Researcher: What surface does the antibody cover on this bacterial peptidyl-prolyl cis-trans isomerase?

The target sequence is: MKRMKQLFLTLSFFFFVTGLSAEELLIQDTKQGLGKEAIRGTTVVVHYTGKLTNGKVFDSSVDRGEPFSFQLGQGQVIQGWERGIMGMKEGGKRKLTIPPKYGYGDRAVGPIPANSTLVFDVELIKVK

The starting antibody Fv is: VH: EVQLVESGAEVKKPGSSVKVSCKASGDTFSPSFISWVRQAPGQGLEWMGGIVGLNGAANYAQKFQGRVTITADESTSTAYMELSSLRSEDTAVYYCARKRFIFRMAKVISTPMDVWGQGTTVTVSS VL: QSALTQPASVSGSLGQSVTISCTGSSSNNIGNTKVSWYQQHPGKAPNLMIYDSNRPSGVSNRFSGSKSGNTASLTISGLQAEDEADYYCSSYLDDFTIVFGGGTKLTVL

The predicted pose of the binder on its target:
Amino acid sequence: MKRMKQLFLTLSFFFFVTGLSAEELLIQDTKQGLGKEAIRGTTVVVHYTGKLTNGKVFDSSVDRGEPFSFQLGQGQVIQGWERGIMGMKEGGKRKLTIPPKYGYGDRAVGPIPANSTLVFDVELIKVK
Amino acid sequence: EVQLVESGAEVKKPGSSVKVSCKASGDTFSPSFISWVRQAPGQGLEWMGGIVGLNGAANYAQKFQGRVTITADESTSTAYMELSSLRSEDTAVYYCARKRFIFRMAKVISTPMDVWGQGTTVTVSS
Amino acid sequence: QSALTQPASVSGSLGQSVTISCTGSSSNNIGNTKVSWYQQHPGKAPNLMIYDSNRPSGVSNRFSGSKSGNTASLTISGLQAEDEADYYCSSYLDDFTIVFGGGTKLTVL
């Protein structure tokens, strides 16, 4: 089966945040966790690194050396995180490819351009 | 540990320009907003402008519009402030200071200016 | 002219409390913004003391911040000699615009 990445690479330079990939949140487990499951209402502790599609890092808890803690399902984080971290188990790692619909949408926010796709590497450290 | 290290002291003549550097280390440069703040002898803090590391977008205080240019080199994690048409009242200590954007929150938030350089003394005299 | 108004000076005795005010204007209203407070000793760079009502790690719990309407306040309890410094408020009116108060010299008697 041919990979969808080949089709996106031909269009990614000018219209990556539009067209064929605009609505799909991609959730890729890169390491399976074995501990407690992150579900709605639980407090989760994560390490993360966020990048634009050009590879530029725009935020990282790893660089600060301090994990981030939040309660799932409370609207504290972008929707791509709410949906993408749900169901992770402690010790797990995921790559989240977050289209604008589940990120910051069609408006620029701070230094992030309008219609940006965000890529996060997330490690679930603990579920409380 | 996050640090901002500024270039050394400068003595300049009226009408010339000065360019001060601010090298960041110990944290990711891209999410930073590097501000330039000056302080004339015996005076308060005065924000001049700043630049985003991620995209090079600069913003300037109205008082300095047209005389100040702020740039960044992401590959060296260094911001620069150049002040032109120097006058004696531009004699001051020039600080760089960093705030950082946080992009996992439902709303983008930023830190305060939590890291400061030690300051660069610029003296303008004939 | 500073964008935020602070008293030029305040004083207090060792062990007592002092409050430093920071008032916005119509063009620099701070009612809906976050306010920061910086301490500056002579010859030194400013040091972050308070962000909104939060105290950074390493800052004494004698320092607290509050805001009511268009006025923010820094309160320093249990005054000590080393608290003698200049204090600046600052506001983050948008992502890319920063303003300072004129500064307040605190004298510890």

Modeller: It covers an aromatic patch, including target Tyr48, Phe58, Phe68, Trp81 and Tyr104, and the neighbouring loops that carry target Lys56 and Pro111. Heavy CDR3 lies across the aromatics, while heavy CDR1, heavy CDR2 and light CDR3 meet the loops. Residues are numbered sequentially along each chain. Every structure and binding outcome discussed here is computed rather than measured.

Researcher: Taking the best design so far as the reference, how does heavy L54W fare?

Modeller: It is predicted to destabilize the complex greatly. Heavy Leu54, in CDR2, nestles against target Leu52, Lys56, Phe58 and Pro111, and its backbone hydrogen bonds to that lysine. The candidate has no reliable pose, so I can only infer that tryptophan is too bulky for this niche.

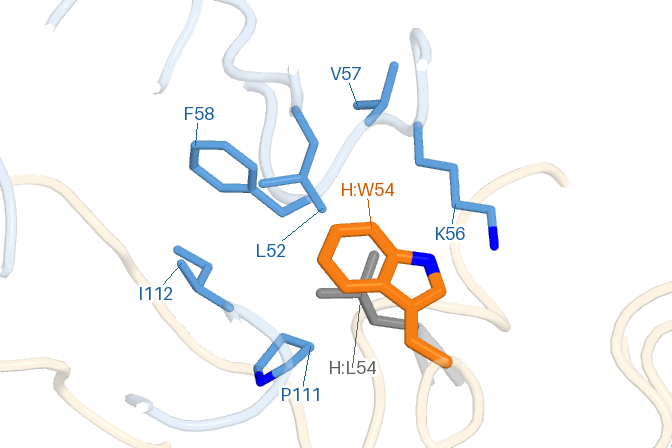
Heavy L54W is shown with the old side chain gray, the new one orange, and target residues including Leu52, Lys56, Phe58 and Pro111 blue. Each close-up shows one of several predicted models, with close polar atoms joined by dashes; the discussion ignores those that don't recur across predictions.

Researcher: What about heavy R104Y, in CDR3?

Modeller: That is a predicted loss. The arginine hydrogen bonds to target Tyr48, rests against Tyr48, Phe68 and Trp81, and pairs backbones with target Ile78. Tyrosine would remove a positive charge near target Arg64, but the candidate cannot be placed with confidence. Arginine's reach and hydrogen bonding may outweigh the repulsion.

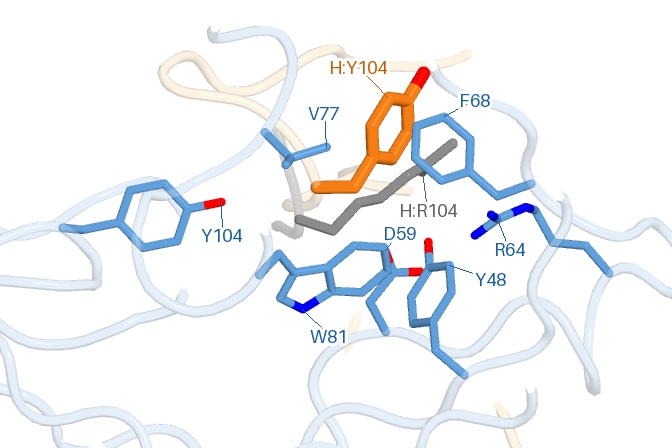
Heavy R104Y appears with target Tyr48, Arg64, Phe68 and Trp81.

Researcher: And heavy I102M, in the same loop?

Modeller: The mutation is predicted to destabilize the complex. Heavy Ile102 only grazes target Tyr48, Asp59 and Tyr104, and the candidate's pose is uncertain, so contacts do not explain this. Perhaps the branched side chain helps shape the loop.

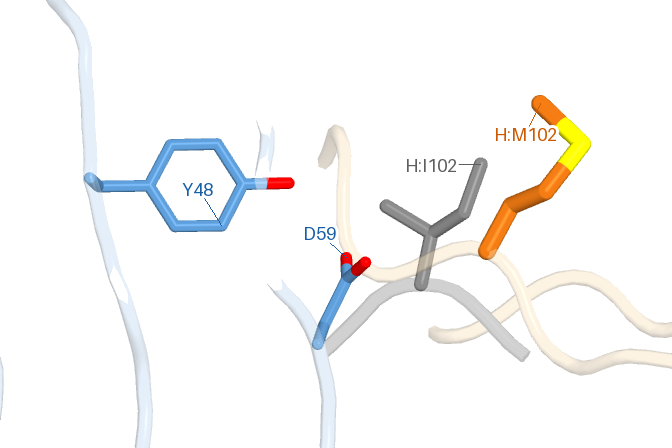
Heavy I102M is drawn beside target Tyr48 and Asp59.

Researcher: What does reversing a CDR3 charge with heavy R100E do?

Modeller: It brings a large predicted loss. Heavy Arg100 lies against target Arg64, so glutamate looks attractive on charge alone, yet no dependable pose emerges. The arginine's packing, or its role within the loop, may matter more than the like charge nearby.

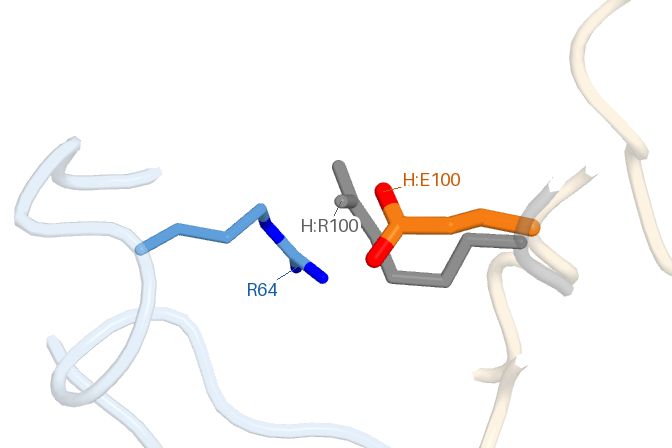
Heavy R100E is shown with target Arg64.

Researcher: How does heavy N55A, in CDR2, compare?

Modeller: It is predicted to destabilize the complex severely. Heavy Asn55 merely brushes target Pro111, and the candidate's placement is unresolved, leaving no explanation in the contacts. Asparagine can adopt turn conformations that suit alanine poorly, which might apply here.

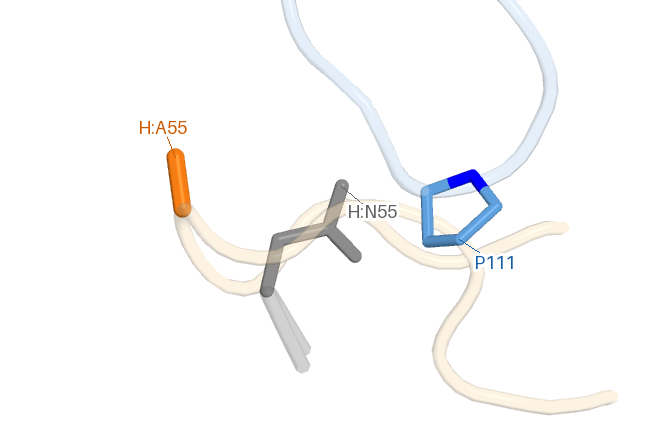
Heavy N55A appears beside target Pro111.

Researcher: What happens with heavy F103R, in CDR3?

Modeller: The predicted loss is large. Heavy Phe103 sits among target Phe58, Asp59, Tyr104, Pro111 and Ile112, with its backbone hydrogen bonded to Asp59 and Tyr104. The candidate lacks a trustworthy pose. This mostly nonpolar pocket probably accommodates a charge badly, even with an aspartate nearby.

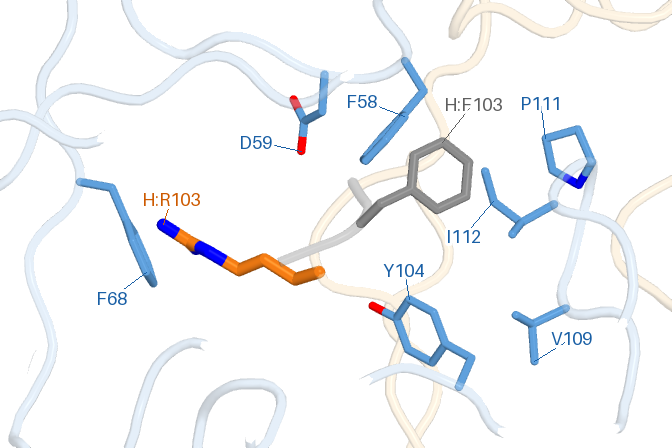
Heavy F103R is laid onto the earlier design's pose, among target Phe58, Asp59, Tyr104, Pro111 and Ile112.

Researcher: And heavy A106T, further along that loop?

Modeller: It is predicted to stabilize the complex, and this candidate becomes the reference. The alanine pairs backbones with target Gln76 and touches Val77, whereas threonine only skims target Gly75, Gln76, Val77 and Tyr104. Heavy Ile102 gains contact with target Arg64. However, heavy Val52 leaves target Pro111, heavy Arg104 leaves target Trp81, and heavy Phe103 loses its backbone bond to target Tyr104. These changes do not readily explain the gain.

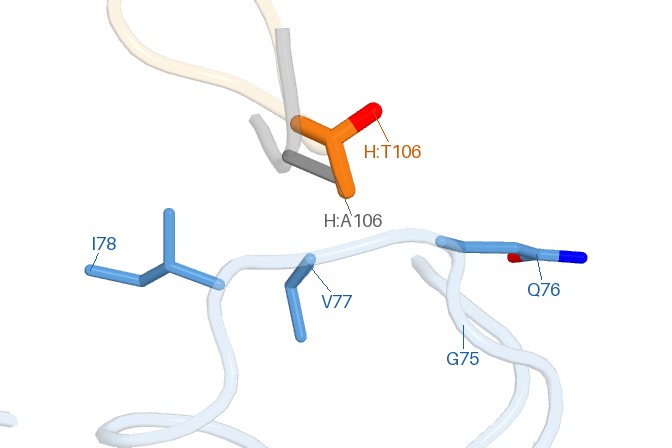
Heavy A106T is drawn with target Gly75, Gln76, Val77 and Ile78.

Researcher: What does heavy P31T do in CDR1?

Modeller: It gives a predicted loss. In the reference, the proline lies against target Val57, Phe58 and Asp59. Threonine keeps only Phe58, although heavy Val52 regains target Pro111. Proline's rigid ring may fit this stretch better.

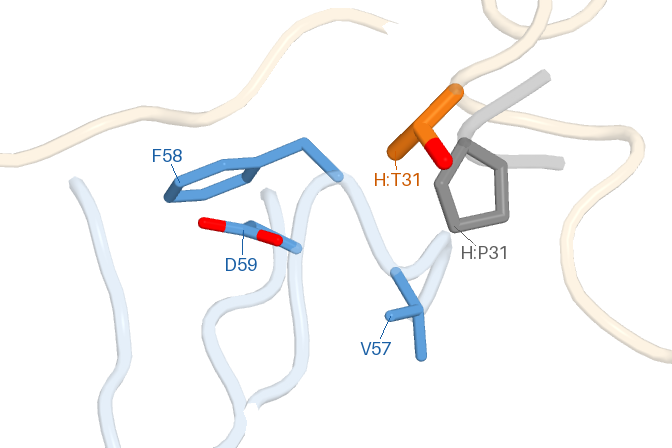
Heavy P31T appears with target Val57, Phe58 and Asp59.

Researcher: How about heavy F101L, in CDR3?

Modeller: That is predicted to destabilize the complex sharply. Heavy Phe101 rests on target Pro111, while the leucine candidate has no convincing placement. Aromatic rings often stack well against proline, so hydrophobicity alone may be insufficient.

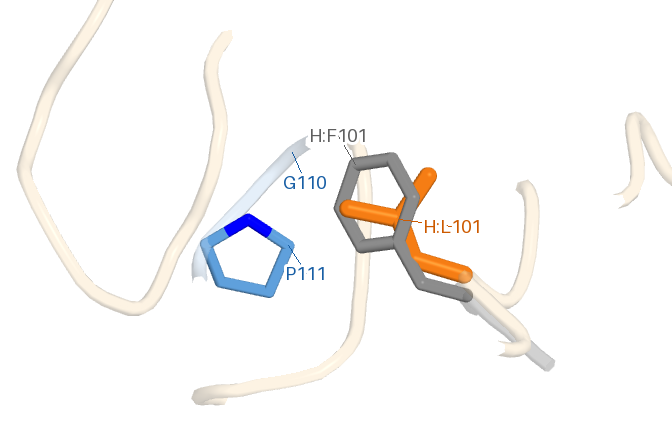
Heavy F101L is shown beside target Gly110 and Pro111.

Researcher: And heavy S30W, in CDR1?

Modeller: A predicted loss follows. Serine's hydrogen bond to the backbone of target Val57 gives way to tryptophan leaning on target Lys56. Heavy Val52 recovers target Pro111, but heavy Ile102 loses target Arg64. The added bulk seems a poor exchange for the small polar contact.

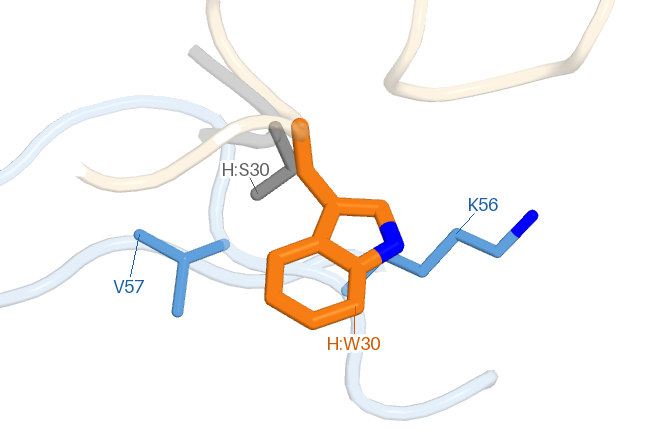
Heavy S30W is drawn with target Lys56 and Val57.

Researcher: What comes of heavy M105G, in CDR3?

Modeller: A large predicted gain, so it joins heavy A106T in the reference. Methionine lies against target Gln76 and pairs backbones with it, whereas glycine's backbone hydrogen bonds to target Tyr48. The antibody shifts: heavy Val52 meets target Pro111, heavy Asn55 bonds to that proline's backbone, and heavy Phe101 reaches target Gly110. Meanwhile, heavy Ser30 loses its bond to target Val57, and heavy Pro31 leaves target Val57 and Phe58. Removing the side chain may let the antibody settle toward the target's Pro111 loop.

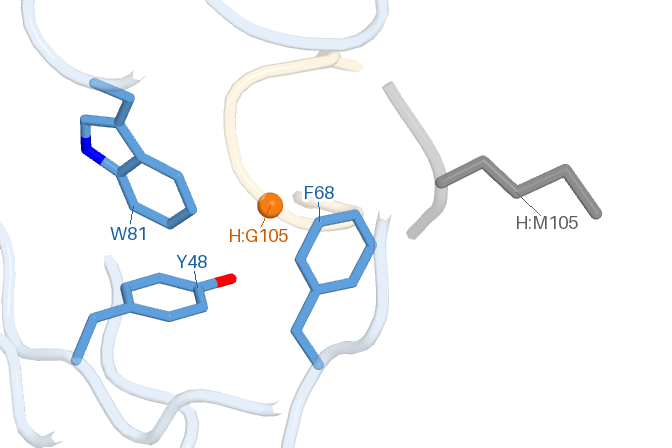
Heavy M105G is shown with the old binder laid onto the new pose, near target Tyr48, Phe68 and Trp81.

Researcher: How does heavy F101T fare against this reference?

Modeller: It is predicted to destabilize the complex. Phenylalanine now covers target Gly110 and Pro111, while threonine reaches only the proline. Together with the leucine candidate, this suggests that a broad, flat ring suits the position.

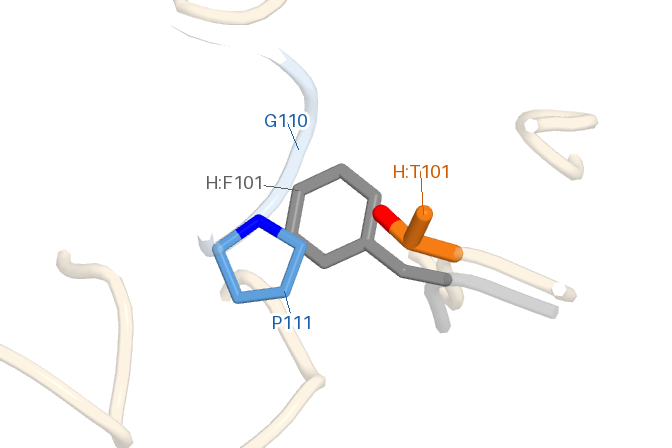
Heavy F101T appears beside target Gly110 and Pro111.

Researcher: What about heavy G105Y?

Modeller: The result is a predicted loss. Tyrosine contacts target Phe68 and Gln76, replacing glycine's backbone bond to target Tyr48. The pose moves again, bringing heavy Thr28, Ser30 and Pro31 to target Val57. Heavy Val52 and Asn55 lose their contacts with target Pro111, and heavy Phe101 leaves target Gly110. This largely reverses the earlier shift, supporting the idea that bulk here, whether methionine or tyrosine, imposes a less favorable pose.

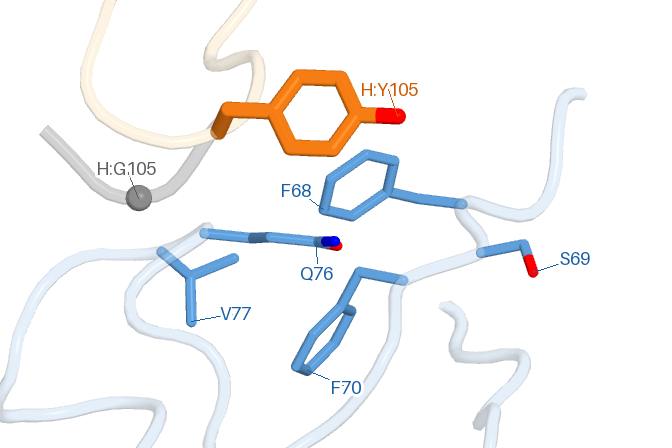
Heavy G105Y is shown with the old binder laid onto the new pose, near target Phe68, Gln76 and Val77.

Researcher: And light F96Y, in CDR3 of the other chain?

Modeller: This mutation is predicted to stabilize the complex and is carried forward. Tyrosine preserves the ring's contact with target Ala108 and Gly110 and adds a hydrogen bond to that glycine's backbone. Heavy Asn55 loses its bond to target Pro111, but the new hydroxyl plausibly more than compensates.

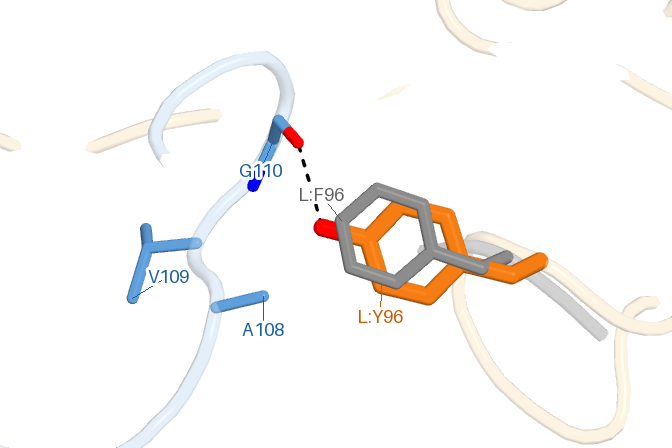
Light F96Y is drawn with target Ala108, Val109 and Gly110.

Researcher: What does heavy F103H do?

Modeller: It produces a large predicted loss. Histidine keeps phenylalanine's contacts with target Phe58, Asp59, Pro111 and Ile112, touches target Tyr104, and adds hydrogen bonds to target Tyr48 and Asp59. Elsewhere, gains include a salt bridge from heavy Arg104 to target Glu66. However, the backbone bonds from heavy Leu54 to target Lys56 and heavy Gly105 to target Tyr48 disappear, and heavy Asn55 leaves target Pro113. The contacts alone do not explain so large a loss. As with arginine, burying a more polar side chain may be costly.

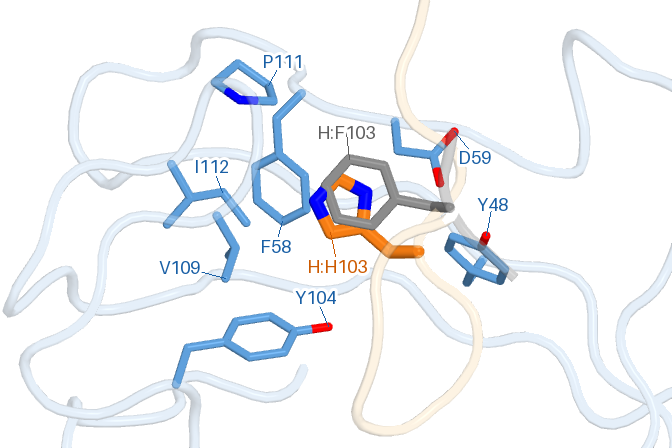
Heavy F103H appears among target Tyr48, Phe58, Asp59, Tyr104, Pro111 and Ile112.

Researcher: Which candidate ranks highest overall?

Modeller: The one carrying heavy A106T + heavy M105G + light F96Y. It shows a large predicted gain over the start, with a confidently modelled interface.

Its sequence is: VH: EVQLVESGAEVKKPGSSVKVSCKASGDTFSPSFISWVRQAPGQGLEWMGGIVGLNGAANYAQKFQGRVTITADESTSTAYMELSSLRSEDTAVYYCARKRFIFRGTKVISTPMDVWGQGTTVTVSS VL: QSALTQPASVSGSLGQSVTISCTGSSSNNIGNTKVSWYQQHPGKAPNLMIYDSNRPSGVSNRFSGSKSGNTASLTISGLQAEDEADYYCSSYLDDYTIVFGGGTKLTVL

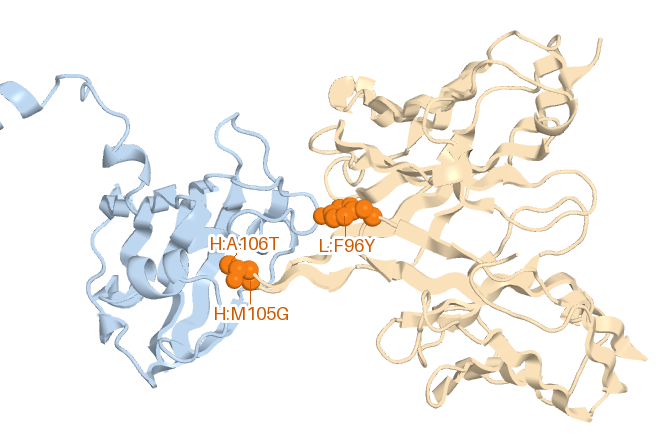
The whole final complex shows the target in pale blue and the binder in pale orange, with side chains that differ from the start as orange spheres.

Researcher: So what does this target want from a binder?

Modeller: The predictions favor nonpolar cover around target Phe58 and Pro111, supplied by phenylalanines at heavy 101 and 103 and by aliphatic heavy Val52 and Leu54. Along the same target loop, they favor light Tyr96, whose ring and hydroxyl can both engage target Gly110, and heavy Asn55, which ends up against target Pro113. Heavy Val108 meets target Val109, and heavy Glu74, in the framework, forms a salt bridge with target Lys56, though no candidate tests either.

Within heavy CDR3, they favor glycine at 105, its backbone bonded to target Tyr48, and threonine at 106. In the final model, that threonine nestles against target Ile78 and Trp81 and hydrogen bonds with target Ile78 and Tyr104.

They argue against bulk at heavy 105, tryptophan at heavy 30 or 54, nonaromatic replacements at heavy 101, and polar or charged ones at heavy 103. Heavy Pro31, Arg100, Ile102 and Arg104 each outrank the one alternative tried, so a faint contact or a nearby like charge is weak grounds for replacing a residue.